How does a small helical protein hold on to a surface where greasy and polar groups lie side by side? That is the problem posed by this site on a peptidase inhibitor family I36 protein from Streptomyces. Its strands and loops present aromatic rings and aliphatic side chains among hydroxyls, an acidic group and exposed backbone. Covering nonpolar surface is generally favorable, but a polar group that loses its water needs a new partner.

The target sequence is: MNIAQRIGTLTAVTLAAVAGTVTFASSANAEGTWQCSHWYEGTACARTVSGGYDVSWYKQPEADGGGAHLTEFWLECLNGYRYNSAGAFWISPYETRTYVFSIGSRGSCRAKVVDYTTSKTFYSSYAG

The starting binder, a 72-residue minibinder, is: NEEELVKSLASVIEVAAEKIEKGDTKLFDTFIDAFERIIKRLEAGEPSEEAKRLIKIAKELIAIMRKMLKEQ

Here is the predicted structure of the unmutated complex.
Amino acid sequence: MNIAQRIGTLTAVTLAAVAGTVTFASSANAEGTWQCSHWYEGTACARTVSGGYDVSWYKQPEADGGGAHLTEFWLECLNGYRYNSAGAFWISPYETRTYVFSIGSRGSCRAKVVDYTTSKTFYSSYAG
Amino acid sequence: NEEELVKSLASVIEVAAEKIEKGDTKLFDTFIDAFERIIKRLEAGEPSEEAKRLIKIAKELIAIMRKMLKEQ
């Protein structure tokens, strides 16, 4: 009787339990429609997307025909969280700029559009 | 990417300096937040000499804006 032979026949057919890793995907949104507010200076919109929130600003010229304005997107949520975009950008009249906040689901949020050139702020309707 | 952050920082500096000169403090807290975010991202990498110079200017503008807010 060979004890080493019995030990050596232990097959390592272990179905490795896949170690579950916590993934960021657990915070996905349902995709929504654009929620817009219209201002003399332009149109601000927000919508849910699966990875977070999509925001947009359409710039109208101002009373003097306008020029490029230094602008930045923020996202404001009813839960009190605020998020900044990747940075400020120049937008010219009749342009639309968009940005995606890849932050997953944060409930109801709206775009905040900061116009640094005019020191004015604009908002979309809430999305989510 | 550093090139985009440097462009953004330079643009924010230009407009912030104009608002300081005019005494328009409405967005100073927002300017400060924008500066601090861009600086943090640049300093997380290895900023170029141009980025370092703009960071120094931005920090000086932050100090001026905070002083003006405190005094109003």
């Amino acid at each position: 009787m060979n004890i080493a032979q019995r030990i050596g026949t232990l097959t390592a057919v272990t179905l490795a339990a896949v170690a579950g890793t916590v993934t960021f995907a657990s915070s996905a949104n349902a995709e929504g429609t654009w929620q817009c507010s219209h201002w003399y200076e332009g149109t601000a919109c927000a919508r849910t997307v699966s990875g977070g929130y999509d925001v947009s600003w359409y710039k109208q010229p101002e009373a003097d025909g306008g020029g490029a304005h230094l602008t930045e997107f923020w996202l404001e949520c009813l839960n009190g969280y605020r998020y900044n975009s990747a940075g400020a950008f120049w937008i010219s009249p009749y342009e639309t700029r968009t940005y995606v906040f890849s932050i997953g689901s944060r409930g109801s949020c709206r775009a905040k559009v900061v116009d640094y050139t005019t020191s004015k702020t604009f908002y979309s309707s809430y999305a989510g | 990417n550093e090139e985009e952050l440097v462009k953004s920082l330079a643009s924010v500096i230009e407009v912030a300096a104009e608002k300081i000169e005019k005494g328009d403090t409405k967005l100073f807290d927002t300017f400060i937040d924008a500066f601090e975010r861009i600086i943090k991202r640049l300093e997380a990498g290895e900023p170029s000499e141009e980025a370092k110079r703009l960071i120094k200017i931005a920090k000086e503008l932050i100090a001026i804006m905070r002083k003006m807010l405190k005094e109003q």

All structures and binding outcomes here are computed, and none has been measured.

In the starting model, the binder's first helix lies against target Leu70 and Trp90. Its second helix passes over target Tyr116 and reaches Trp74, Glu72 and Asn84, while the connecting loop meets target Ser119. Each mutant is made from, and compared with, the best design so far, called the template.

What happens when binder Phe31, in the second helix, is changed to Asp?

Result: Predicted binding is far weaker. Phe31 rests against the ring of target Tyr116, whereas the Asp mutant cannot be placed on the target with confidence. The likely cost is twofold, with a broad nonpolar contact removed and a charge put where it may be poorly hydrated.

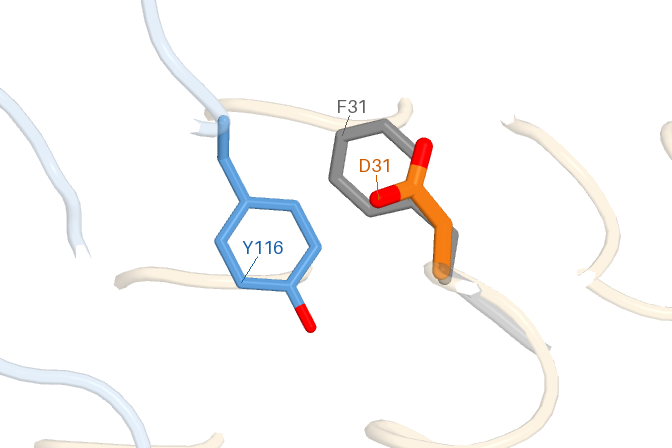
Phe31 to Asp is overlaid on the template's pose near target Tyr116, with the old side chain gray, the new one orange and target residues blue. Here and below, any dashes link polar atoms that lie close in one sampled model; some don't hold up in repeat predictions, and the text doesn't count them.

What about Phe31 to Tyr, which keeps the ring and adds a hydroxyl?

Result: This mutant ranks far worse. The contact with target Tyr116 gives way to an uncertain binding arrangement, so an aromatic ring alone is not enough. Perhaps the hydroxyl lacks room or a hydrogen-bond partner.

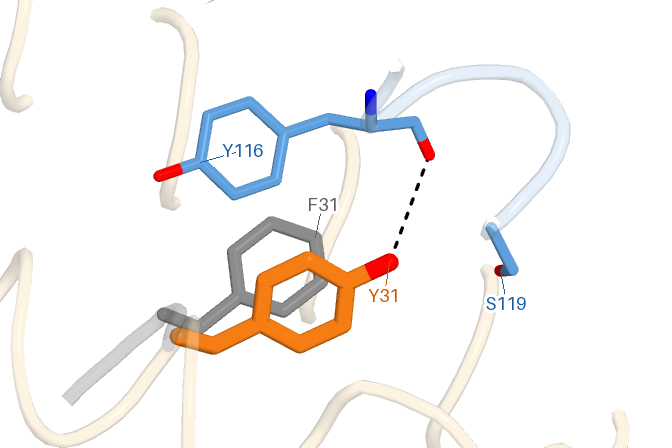
Phe31 to Tyr is shown with target Tyr116 and Ser119.

How does Ala34 to Asp fare, one turn along the same helix?

Result: Computed binding goes down sharply. Ala34 only grazes target Glu72 and Tyr116, and with Asp there is no reliable model of the complex. A carboxylate here would plausibly be repelled by Glu72 and make a poor neighbor for the tyrosine ring.

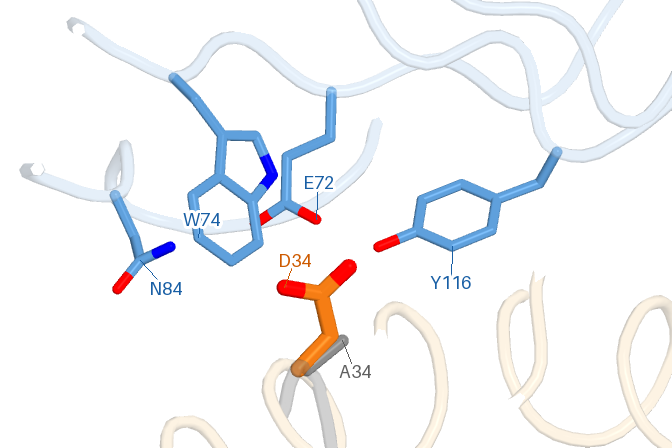
Ala34 to Asp is overlaid on the template's pose among target Glu72, Trp74, Asn84 and Tyr116.

Does Phe31 to Gln, a polar but uncharged replacement, suit the site?

Result: The mutation is predicted to weaken binding greatly. The phenyl ring that met target Tyr116 is gone, and the binder's placement becomes doubtful. Together, Asp, Tyr and Gln suggest that this position needs a fully nonpolar side chain, whether for the interface or for the binder's own packing.

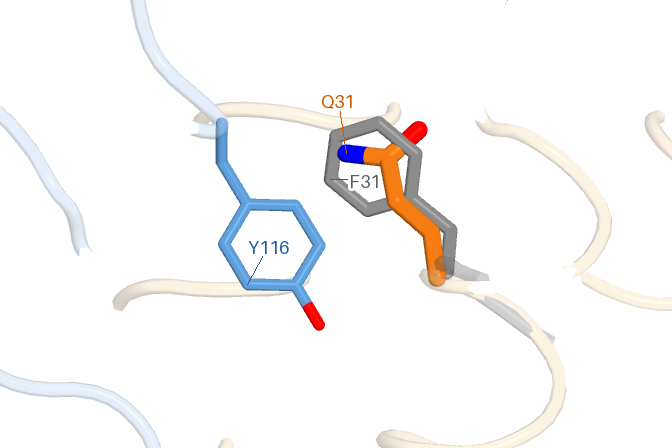
Phe31 to Gln is superimposed on the template's pose beside target Tyr116.

In the binder's first helix, what does Ser8 to Tyr do?

Result: It is expected to hurt binding. Ser8 forms a hydrogen bond to the backbone of target Ala88, while the Tyr mutant has no dependable docking position. A large, rigid ring may be hard to fit against this target loop, and its hydroxyl sits much farther out than serine's.

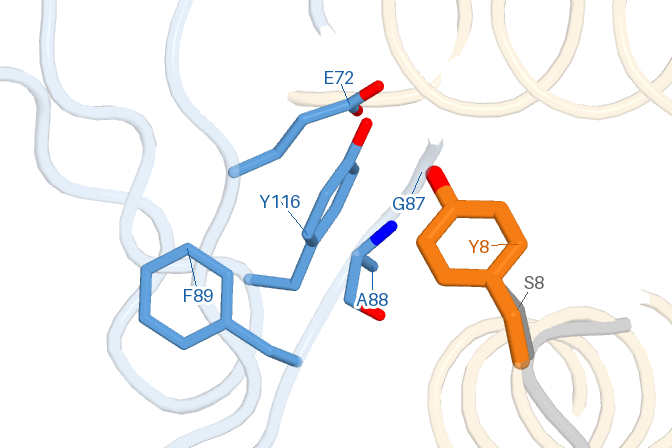
Ser8 to Tyr is laid onto the template's pose near target Gly87, Ala88 and Phe89.

And if the mutation is Ser8 to Asn?

Result: Predicted binding is about the same, and the template keeps Ser. Asn8 preserves the hydrogen bond to the Ala88 backbone and also lies against target Gly87 and Ala88. Elsewhere, binder Lys19 loses its hydrogen bond to target Ser119, so the gain and the loss may cancel.

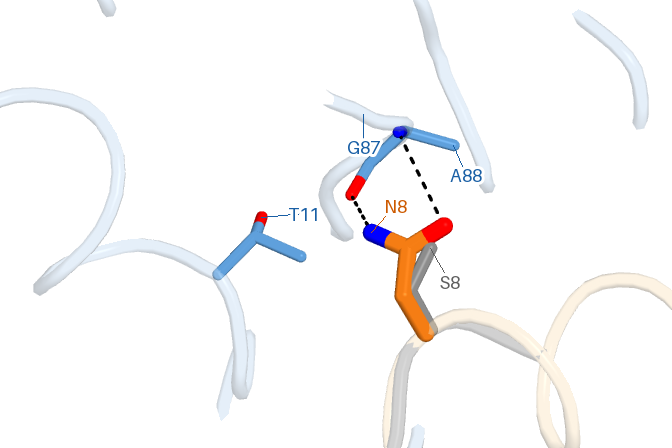
Ser8 to Asn is shown by target Gly87 and Ala88, with the old binder laid onto the new pose.

What is the effect of Ser11 to Thr, which adds a methyl group to the first helix?

Result: The mutant ranks much worse. Binder Ser11 sits against target Leu70 and Trp90 and hydrogen-bonds to the latter. Thr still has a hydroxyl, yet yields no trustworthy complex. Its branch close to the backbone may crowd these neighbors or turn the hydroxyl away from the tryptophan.

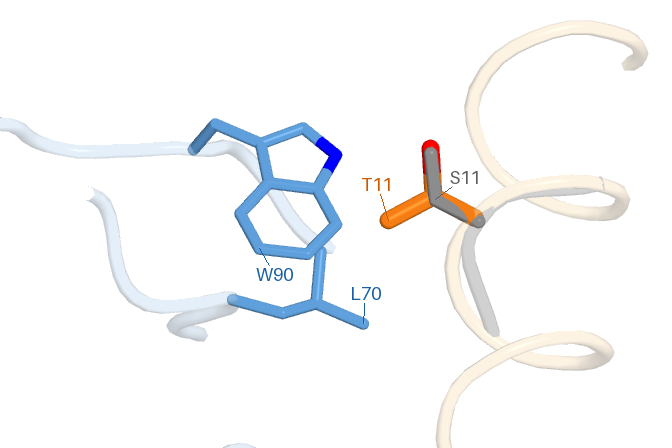
Ser11 to Thr is overlaid on the template's pose with target Leu70 and Trp90.

How does the site respond to binder Val15 to Thr, a swap between similar shapes?

Result: Computed binding falls steeply. From the first helix, Val15 contacts a nonpolar cluster made of target Leu70, Trp90 and Tyr116, but with Thr the binder's position is unresolved. Since the mutation just exchanges a methyl for a hydroxyl, polarity is a likelier cause than size.

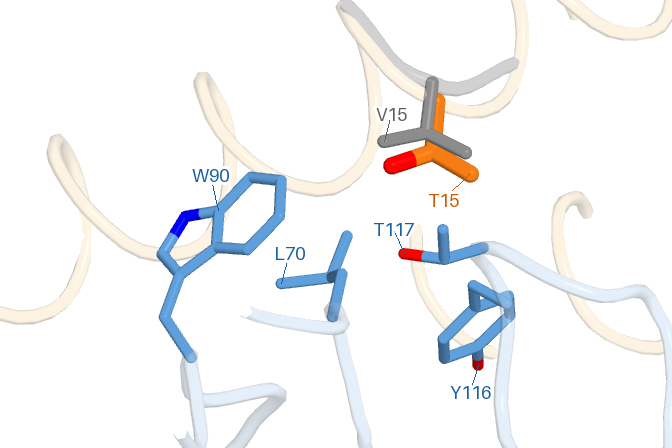
Val15 to Thr is superimposed on the template's pose among target Leu70, Trp90, Tyr116 and Thr117.

What follows from Val15 to Glu?

Result: Predicted binding is weaker. Valine's contacts with target Leu70, Trp90 and Tyr116 have no reliable counterpart in the mutant. Pressing a carboxylate against that cluster would probably strip away its water with little in return.

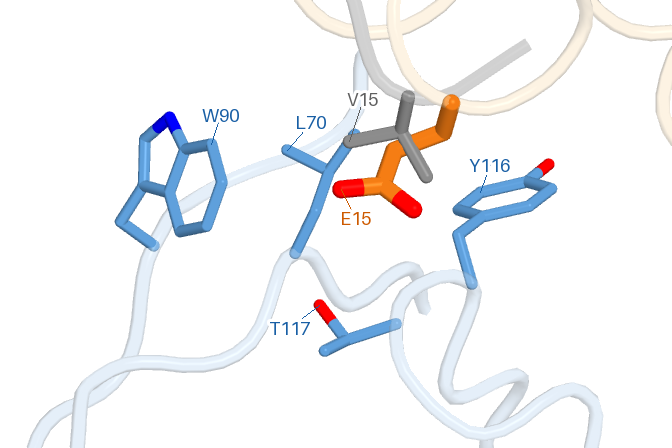
Val15 to Glu appears with target Leu70, Trp90, Tyr116 and Thr117.

Does Val15 to Met, which is longer and still nonpolar, fit this cluster?

Result: It is expected to hurt binding badly. Where Val nestles among the target's leucine and aromatic rings, Met leaves the model without a convincing fit. With Thr and Glu, this suggests that the position needs compactness as well as nonpolar character, although the contacts do not explain why Glu costs less than the other two.

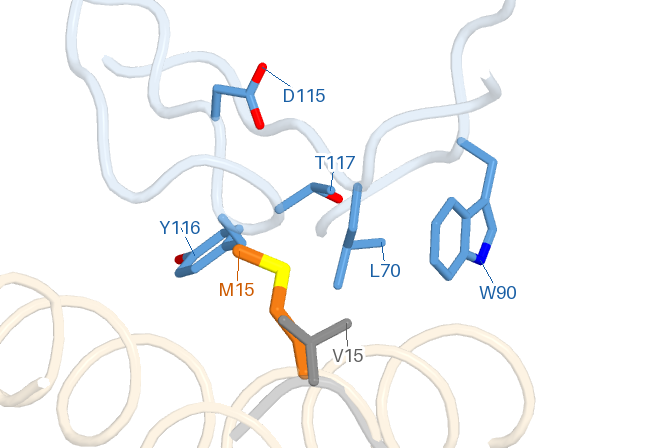
Val15 to Met is laid onto the template's pose near target Leu70, Trp90 and Tyr116.

What does reversing a charge on the first helix, Glu14 to Lys, do?

Result: Computed binding is essentially unchanged, and the mutation is not kept. Neither side chain makes a lasting contact with the target. Although it is next to Val15 in sequence, this position probably faces mostly water, where either charge is comfortable.

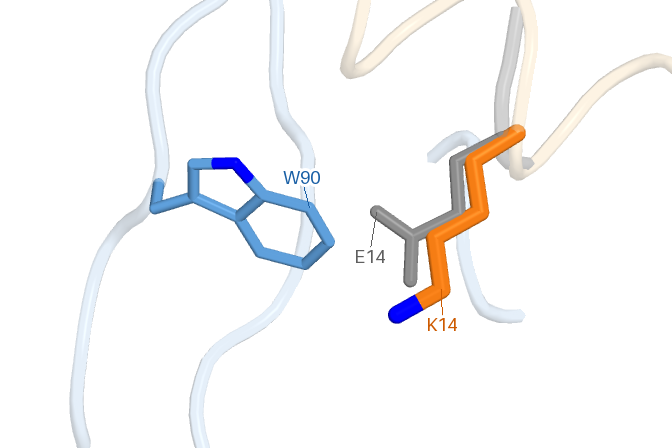
Glu14 to Lys is shown with target Trp90.

How does binder Lys19 to Ser, farther along that helix, compare with the template?

Result: It ranks far worse. Lys19 hydrogen-bonds to the backbone of target Thr117 and to Ser119, and the Ser mutant has no well-defined place on the target. Serine can donate a hydrogen bond too, but it is presumably too short to span this gap.

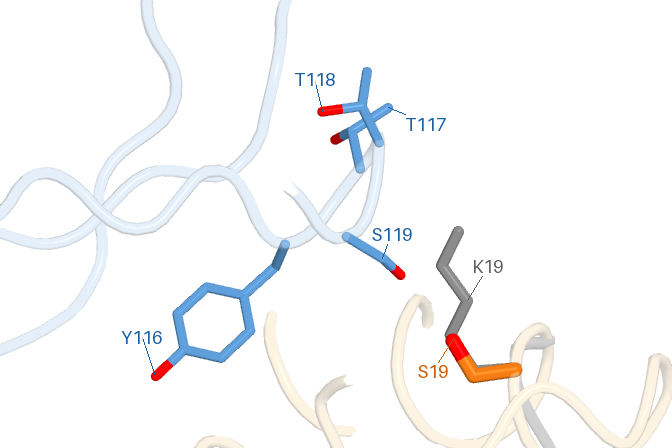
Lys19 to Ser is overlaid on the template's pose beside target Tyr116, Thr117, Thr118 and Ser119.

What happens with Ser8 to Gln, an amide one carbon longer than Asn?

Result: Predicted binding is far stronger, and this mutant becomes the template. The contacts do not explain the gain. Serine's hydrogen bond to the Ala88 backbone disappears, and Gln8 only brushes target Ala86, Gly87 and Ala88. One possibility is that Gln, which favors helices more than Ser or Asn does, steadies the first helix while staying flexible enough to fit beside the loop.

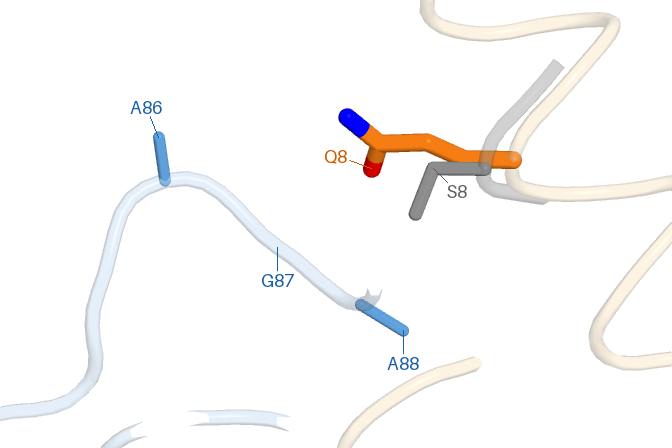
Ser8 to Gln appears alongside target Ala86, Gly87 and Ala88.

On this new template, what does Gln8 to Asp do?

Result: The mutation is predicted to weaken binding a great deal, so Gln stays. Both residues make only glancing contact with target Ala86, Gly87 and Ala88, which leaves the difference unexplained by contacts alone. Asp may suffer because it brings a negative charge near backbone carbonyls, cannot donate a hydrogen bond to them, and is a poorer helix former.

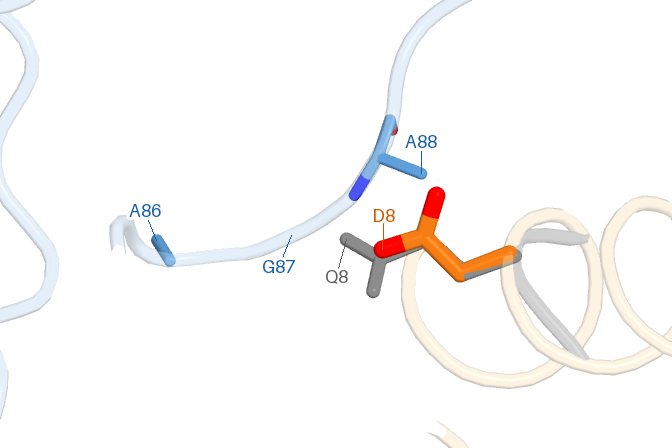
Gln8 to Asp is shown next to target Ala86, Gly87 and Ala88.

In the binder's second helix, how does Arg37 to Thr fare?

Result: Computed binding goes down. Arg37 forms a salt bridge with target Glu72 and lies along Asn84, whereas Thr hardly reaches Asn84 and has no charge to offer. Binder Thr30 gains contact with target Val114, and binder Arg41 gains a hydrogen bond to the backbone of target Ser85, but these apparently do not make up for the arginine.

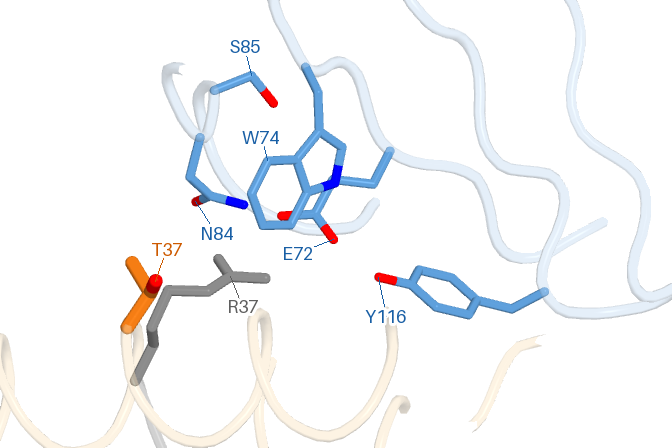
Arg37 to Thr is drawn with target Glu72, Trp74, Asn84, Ser85 and Tyr116.

What comes of binder Ala34 to Leu?

Result: This mutation is predicted to strengthen binding, and it joins Gln8 in the template. Ala scarcely reaches target Glu72 and Tyr116, while Leu settles against Tyr116. Elsewhere, binder Gln8 gains a hydrogen bond to the target's Ala88 backbone, binder Leu27 picks up target Val114, and binder Ser11 loses contact with target Leu70. Leu probably fills spare room beside the ring with nonpolar surface, which Asp at this position could not supply.

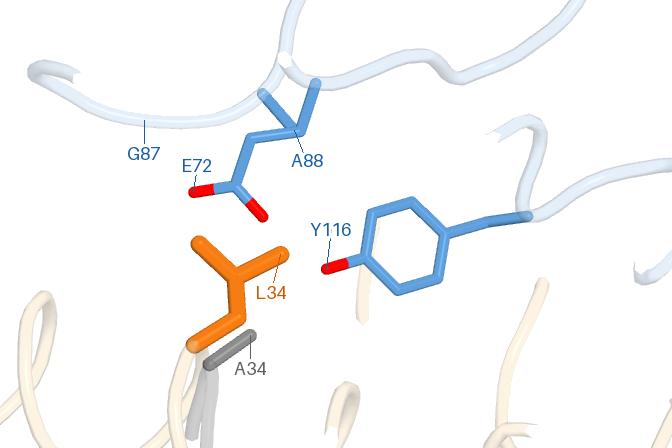
Ala34 to Leu is shown among target Glu72, Gly87, Ala88 and Tyr116.

In the loop between the binder's first two helices, what does Leu27 to Ala do?

Result: The mutant ranks far worse, and Leu is retained. Leu27 spans target Val114, Tyr116 and Ser119, but Ala reaches only Ser119. Binder Lys19 also loses its hydrogen bond to that serine. Trimming the side chain likely leaves a gap over the target's nonpolar surface.

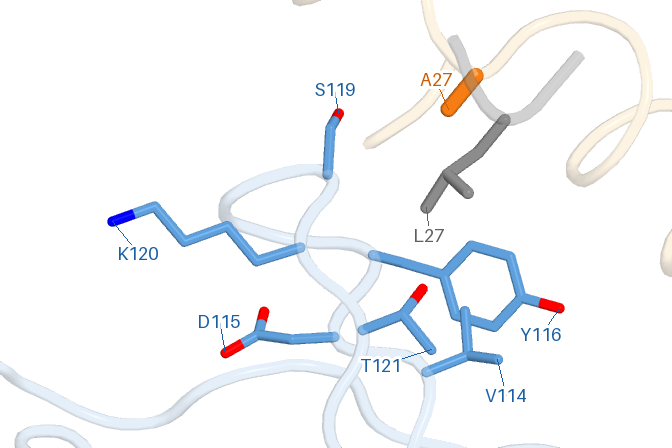
Leu27 to Ala is drawn with nearby target residues, including Val114, Tyr116 and Ser119.

The best design overall carries Ser8 to Gln and Ala34 to Leu. It ranks far better than the starting binder, and its interface is predicted with confidence.

Its sequence is: NEEELVKQLASVIEVAAEKIEKGDTKLFDTFIDLFERIIKRLEAGEPSEEAKRLIKIAKELIAIMRKMLKEQ

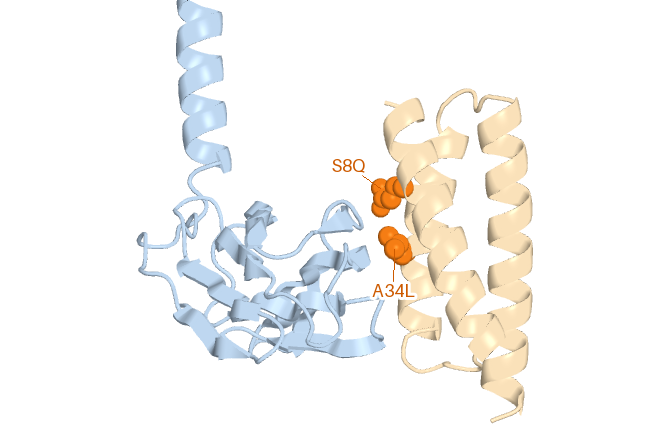
The whole final complex is shown with the target pale blue, the binder pale orange, and the side chains from Ser8 to Gln and Ala34 to Leu as orange spheres.

What the predictions favor against this target is, above all, closely fitted nonpolar packing around its Tyr116. On the binder, that means Phe at 31, Leu rather than Ala at 27 and 34, and a compact Val at 15, which also covers target Leu70 and Trp90. Binder Thr30 touches Tyr116 too, while Asp24, Lys26, Asp33 and Arg41 make other contacts, but no mutant tests what these positions need.

Around that center, the predictions favor polar side chains of suitable reach: a small Ser at 11 to hydrogen-bond with target Trp90, a long Lys at 19 for target Thr117 and Ser119, and Arg at 37 to pair with target Glu72. At binder position 8, beside the target's Ala86 to Ala88 loop, neutral and flexible Gln does best of the residues tried. Position 14 accepts either charge.

The changes to avoid, by these predictions, are acidic residues at binder positions 8, 15, 31 and 34, even uncharged polar groups at 15 and 31, extra bulk at 11 and 15, a large ring at 8, and shortened side chains at 19, 27 and 37.